User: The target is regulatory protein RecX from Pelotomaculum.

Target sequence: METELERAKTAAYRLLSCRRRTKHEIEQRLEQKGFSRDITVQVLTVLADYGYINDREFACFWIEQRLAKKGFRLIKQELLVKGVEAEIIGECLAAAGEEAEYTAAMQQALKKVESSSGNYSFTRLAGFLERRGFSYDTIGRVCRDISGKAGLA

Starting binder: SREELQRRFLENLERYREFMREYGHHGHGHHSEEERALNRSHERIIDAFTRKYEPIVAAGLVDELTEAEAFHVQLATQLMKSYLKRNQ

Here is the predicted structure of the unmutated complex.
């Protein structure tokens, strides 16, 4: 006979087999499936004890994956929505470092400039980087450094 | 010159703020979605740099800015000018 706890563990393992998930994401999915709060807490404790969920590891992974497309401001928002604690997010962003963000932003900016067959515009580039969620210091650095490279032409 | 940087920034900031008080929250029917998105992005950059640098620039301390910070002030000025030209 399968208990509610055993059914909840099985549901959680299936969720994790699909992709990495935060503690909050598992919590929400178990509650949506109708498991009691007490059962959900017990499952989360077991998963954390065995290392099957770890929000710090999730945040570091997420930052690495998302930085190819988005800057730290938007990545932070994504992680907050996924329920990762702000202190953990801040530590993981600091560990990734401002140079990683700059490198990602510069790569995107260079592609944008290269694909523009007409007039290149710093005002449009700044807007593009801001919409991608790059920090304002990074936006300034990228615009300045591209300005110096364009002067070589 | 840093004196010219100060003058241009403060002049355009005054013009930008006057425009924003009168017209800045209007205009859904005037611009495309892409232009509105650009306007919002420029507003956020301008606000961020103005908050950070206006006290220093208004106090006449522009020579204390690093070269990177001076470029931020220059970029904010260029964005304000572009914003005003596009939206007037």
């Amino acid at each position: 006979m399968e208990t509610e706890l055993e059914r909840a563990k099985t549901a959680a393992y299936r969720l994790l087999s699909c992709r990495r998930r935060t503690k909050h994401e598992i919590e929400q999915r178990l509650e949506q499936k109708g498991f009691s709060r007490d059962i959900t807490v017990q499952v989360l404790t077991v998963l954390a004890d065995y290392g099957y969920i770890n929000d710090r590891e999730f945040a570091c992974f997420w930052i690495e994956q998302r930085l190819a497309k988005k800057g730290f401001r938007l990545i932070k928002q994504e992680l907050l929505v996924k329920g990762v604690e702000a202190e953990i997010i801040g530590e993981c962003l600091a560990a990734a470092g401002e140079e990683a963000e700059y490198t990602a932003a510069m790569q995107q900016a260079l592609k944008k400039v290269e694909s523009s067959s007409g007039n290149y515009s710093f005002t449009r580039l700044a807007g593009f980087l801001e919409r991608r969620g790059f920090s304002y210091d990074t936006i300034g650095r990228v615009c300045r450094d591209i300005s110096g490279k364009a002067g070589l032409a | 010159s840093r004196e010219e940087l100060q003058r241009r920034f403060l002049e355009n900031l005054e013009r930008y703020r006057e425009f924003m008080r009168e017209y800045g929250h209007h205009g859904h029917g005037h611009h495309s979605e892409e232009e509105r998105a650009l306007n919002r992005s420029h507003e956020r950059i301008i606000d961020a740099f103005t908050r950070k640098y206006e006290p220093i620039v208004a106090a006449g301390l522009v020579d204390e800015l690093t070269e990177a910070e001076a470029f931020h002030v220059q970029l904010a000025t260029q964005l304000m000018k572009s914003y005003l030209k596009r939206n007037q």

Expert: Every structure and change in binding here is computed, not measured.

User: Is the binder with R44K, A48G and A68E predicted to be better?

Expert: No, predicted far worse. In the starting design, our baseline, helix 2 uses R44 for a salt bridge to target E130 and rests A48 against target Y136, while A68 on helix 3 grazes target R144. The variant has no reliable placement, so its contacts are unknown. Glycine may destabilize the helix, but no single mutation can be blamed.

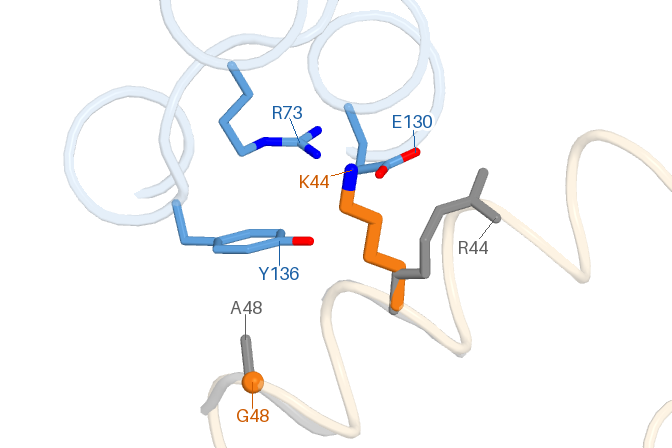
R44K and A48G overlaid on the baseline near target R73, E130 and Y136, with old side chains gray, new ones orange and target residues blue. The close-ups each come from a single predicted structure, whose polar contacts are dashed; the description keeps to bonds found in a majority of the models.

User: Tell me plainly whether combining R17L, A48Y and L75F helps or harms binding.

Expert: It is predicted to help, and all three mutations enter the baseline. Y48 keeps alanine's contact with target Y136 and also reaches D137, forming a hydrogen bond. On helix 3, L75 meets only target C143, whereas F75 spreads across F122, A126, I139, G140 and C143. Position 17, on helix 1, makes no lasting contact either way. Binder R44 gains target Y136, and binder F71 loses target C143. The aromatic rings plausibly cover this largely nonpolar surface better, though their effects aren't separated.

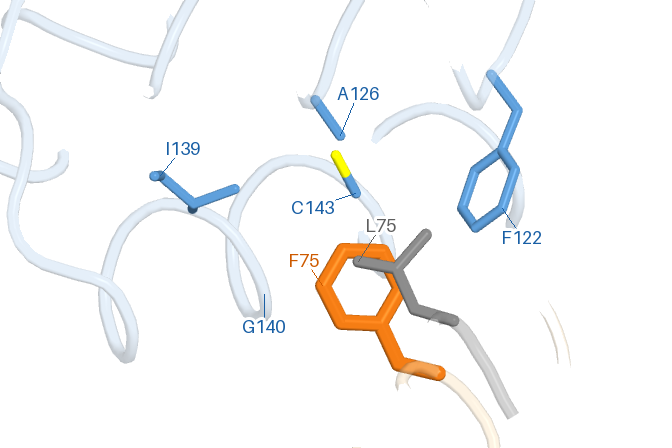
L75F with target F122, A126, I139, G140 and C143.

User: Would E34D, S41A and F75M hurt the binder's grip?

Expert: Yes, predicted binding weakens sharply. Baseline E34 forms a salt bridge with target R124, S41 hydrogen-bonds to target E130, and F75 covers its broad patch. The variant cannot be placed with confidence. A shorter acid, a missing hydroxyl and a lost ring could each contribute.

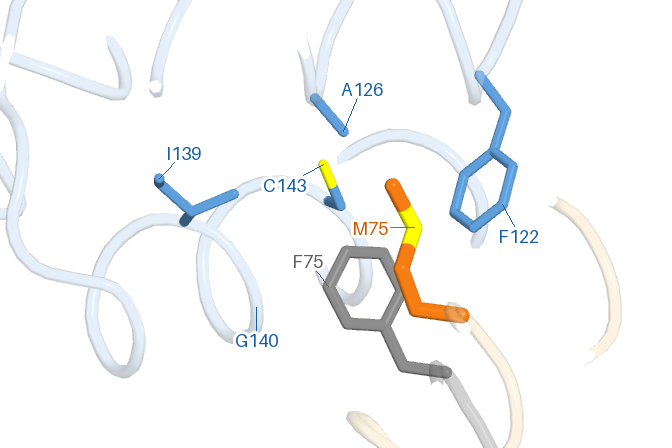
F75M overlaid on the baseline near target F122, A126, I139, G140 and C143.

User: Do L38I, S41T and S82E make a better binder?

Expert: No, predicted far worse. In the baseline, L38 leans on target R124, S41 sits against target G127 and E130, and S82 on helix 3 brushes target T123. No dependable arrangement emerges for the variant. Isoleucine and threonine branch close to the backbone and might fit helix 2 poorly, but the added charge could also matter.

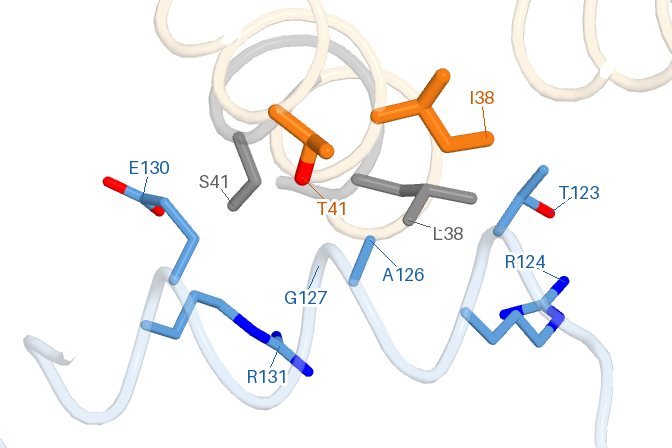
S41T and L38I overlaid on the baseline near target T123, R124, A126, G127, E130 and R131.

User: Do I45L, Y48N and A68Q together help or harm?

Expert: They greatly harm predicted binding. Baseline I45 nestles against target A126, E130 and Y136, Y48 engages target Y136 and D137, and A68 skims target R144. The new contacts are uncertain. Reshaping I45 and removing the ring at 48 may loosen the hold on target Y136, though A68Q could be responsible too.

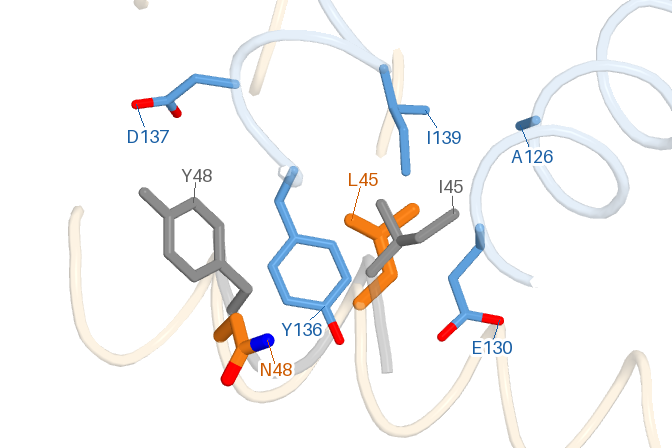
I45L and Y48N overlaid on the baseline near target A126, E130, Y136, D137 and I139.

User: Would L38E weaken the grip?

Expert: No, binding is predicted to hold about steady. This helix 2 position trades leucine's packing against target R124 for a salt bridge to target R131. An acid suits these nearby arginines, so the gain may offset the loss. The baseline keeps L38.

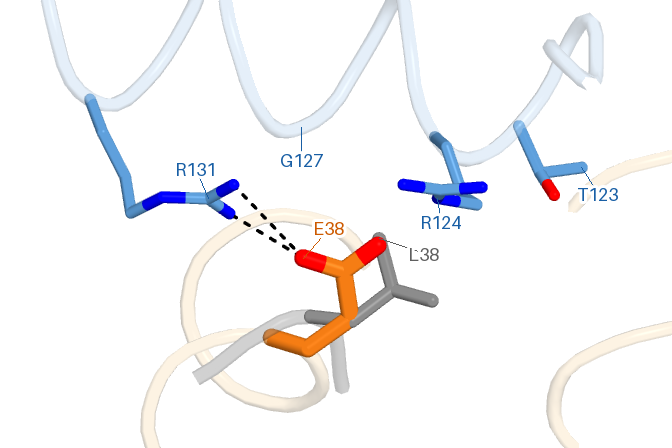
L38E with target T123, R124, G127 and R131.

User: Is the A37L variant predicted to be the better binder?

Expert: No, predicted far worse. A37, on helix 2, only just reaches target R131, and with leucine there is no convincing bound structure. Crowding is possible, but the contacts don't establish a cause.

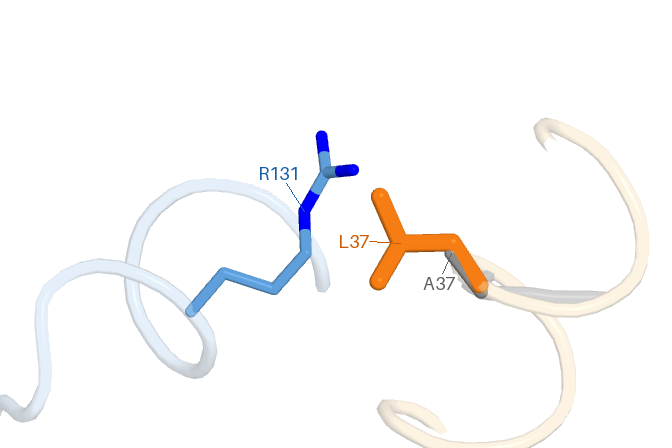
A37L overlaid on the baseline near target R131.

User: Tell me plainly whether A68L helps or harms.

Expert: It harms predicted binding severely. A68 makes glancing contact with target R144 from helix 3, and the leucine variant has no trustworthy placement. Light contact doesn't necessarily mean there is room for a larger side chain.

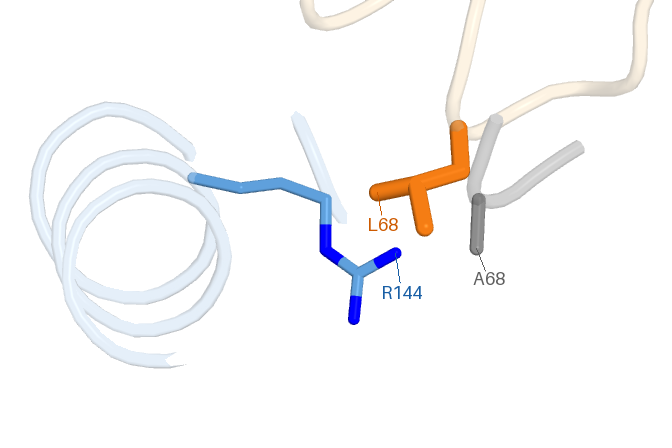
A68L overlaid on the baseline near target R144.

User: Would H42N hurt the binder's hold on the target?

Expert: Yes, the modelled loss is large. H42, on helix 2, both presses against target T123 and hydrogen-bonds to its backbone. Asparagine keeps the bond but loses the packing, and binder R44 loses contact with target Y136. This suggests the hydrogen bond alone is not enough here.

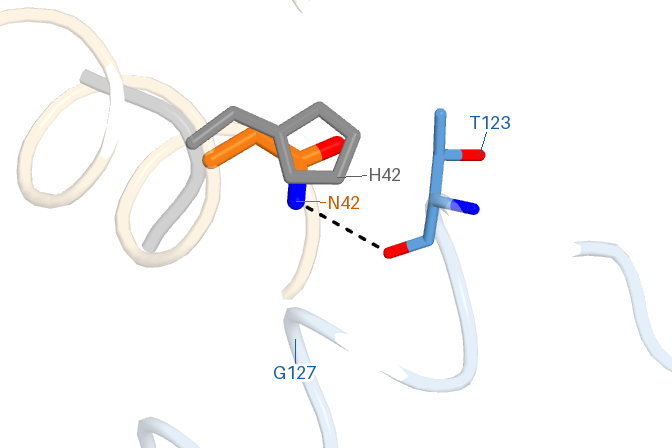
H42N with target T123 and G127.

User: Does the trial with I45L, A68Y and H72A give a better binder?

Expert: No, predicted far worse. Baseline H72, on helix 3, lies against target D137 and G140, I45 against target A126, E130 and Y136, and A68 just beside target R144. The variant's position is unresolved. Removing the histidine ring, shifting the branch at 45 or adding bulk at 68 could each disturb the fit.

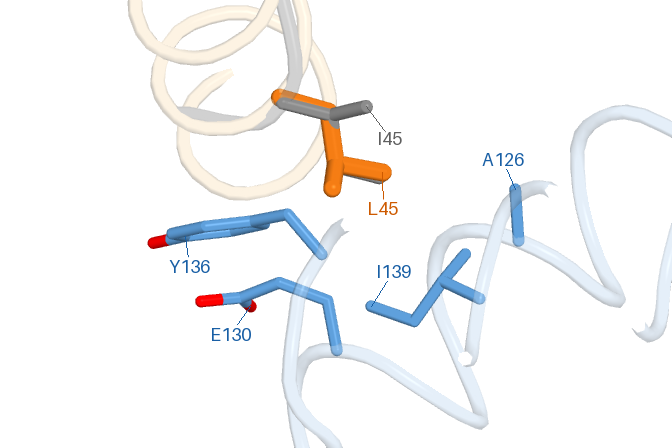
I45L overlaid on the baseline near target A126, E130, Y136 and I139.

User: Does H42I help or harm binding?

Expert: It helps in the prediction, and joins the baseline. Isoleucine gives up the backbone hydrogen bond but still sits against target T123. Elsewhere, binder E35 gains a salt bridge to target R124, binder L38 reaches T123, and binder I45 reaches target I139. Taken with H42N, this suggests packing matters more than hydrogen bonding at position 42.

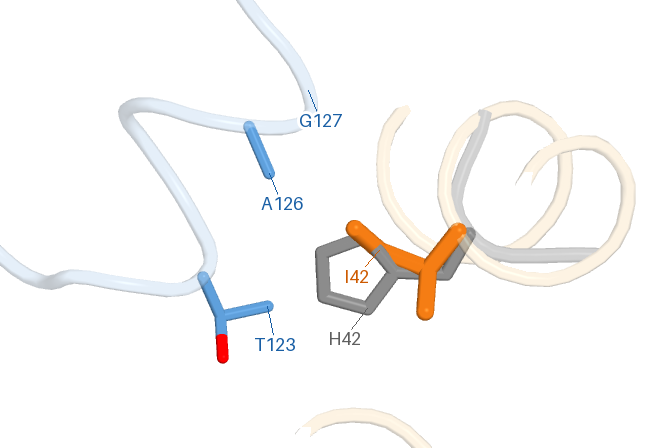
H42I with target T123, A126 and G127.

User: With I42 in place, would A68L hurt the grip?

Expert: Yes, predicted binding again falls steeply. Alanine still only brushes target R144, and leucine again leaves the complex poorly defined. Every larger residue tried at 68 appears in a much worse variant, consistent with limited room, although only leucine is tested alone.

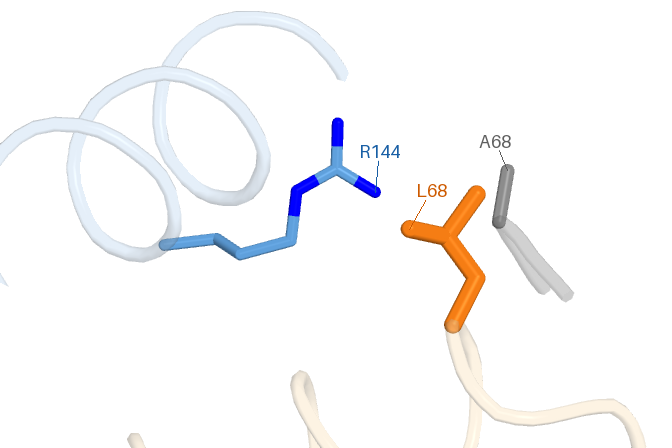
A68L overlaid on the I42 baseline near target R144.

User: Is L79F expected to improve the binder?

Expert: No, predicted far worse. On helix 3, L79 lightly touches target F122, T123 and A126, and phenylalanine presses more fully against them. However, binder I45 and F75 both lose target I139, and binder Q78 loses target F122. The ring may act as a wedge, gaining local contact at its neighbors' expense.

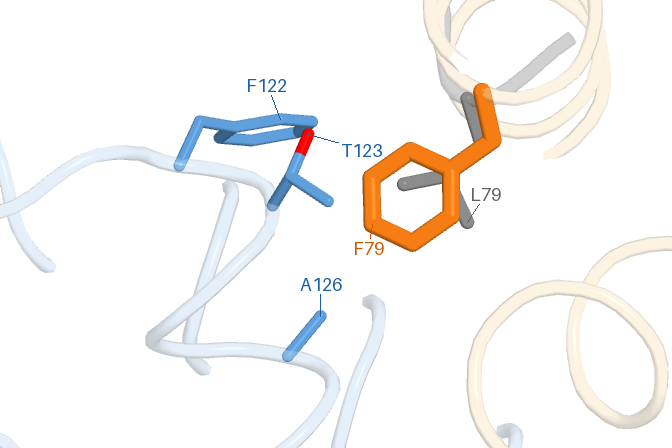
L79F with target F122, T123 and A126.

User: Tell me plainly whether F49S helps or harms.

Expert: It harms predicted binding. F49, on helix 2, rests against target Y136, while serine makes no stable target contact. A small polar side chain probably cannot replace the ring's nonpolar surface beside that tyrosine.

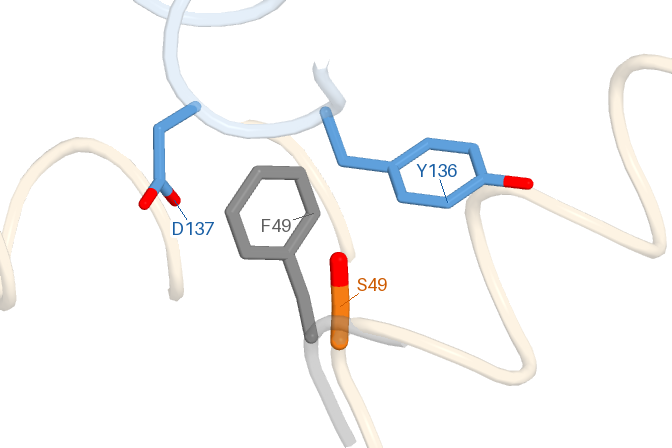
F49S with target Y136 and D137.

User: Would S41D hurt the grip?

Expert: Yes, it is expected to weaken greatly. S41, on helix 2, touches and hydrogen-bonds to target E130. The variant lacks a reliable bound position, but aspartate would replace a hydrogen-bond donor with a negative charge beside that glutamate, making repulsion a plausible cause.

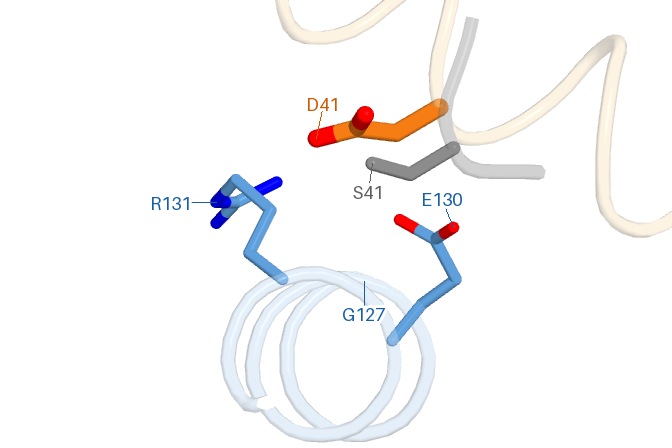
S41D overlaid on the baseline near target G127, E130 and R131.

User: Which design is best overall?

Expert: The one carrying R17L, H42I, A48Y and L75F. It is predicted to bind far better than the start, with a confidently modelled interface.

Final sequence: SREELQRRFLENLERYLEFMREYGHHGHGHHSEEERALNRSIERIIDYFTRKYEPIVAAGLVDELTEAEAFHVQFATQLMKSYLKRNQ

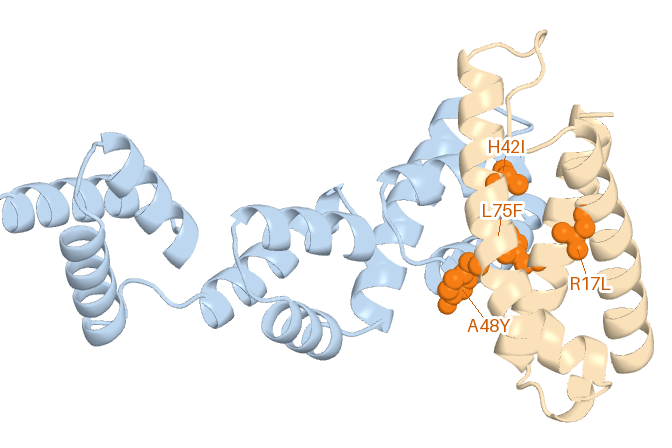
The final complex, with the target pale blue, the binder pale orange and side chains that differ from the start as orange spheres.

User: What does this target want from a binder?

Expert: The predictions favor closely fitted nonpolar side chains on binder helices 2 and 3: isoleucine at 42 against target T123, isoleucine at 45 against target A126, Y136 and I139, aromatics at 48 and 49 around target Y136, and phenylalanine at 75 across target F122, I139, G140 and C143.

They also favor polar partners for the target's charges. Binder S41 and R44 pair with target E130, binder Y48 and K52 with target D137, and binder E35 with target R124. Binder H72 hydrogen-bonds to the backbone of target D137, and binder S82 to target T123. Position 38 accepts leucine or glutamate.

Single mutations argue against aspartate at 41, small polar residues at 42 or 49, and extra bulk at 37, 68 or 79. The preferences at 45, 48 and 75 are less certain, because those positions change only alongside others.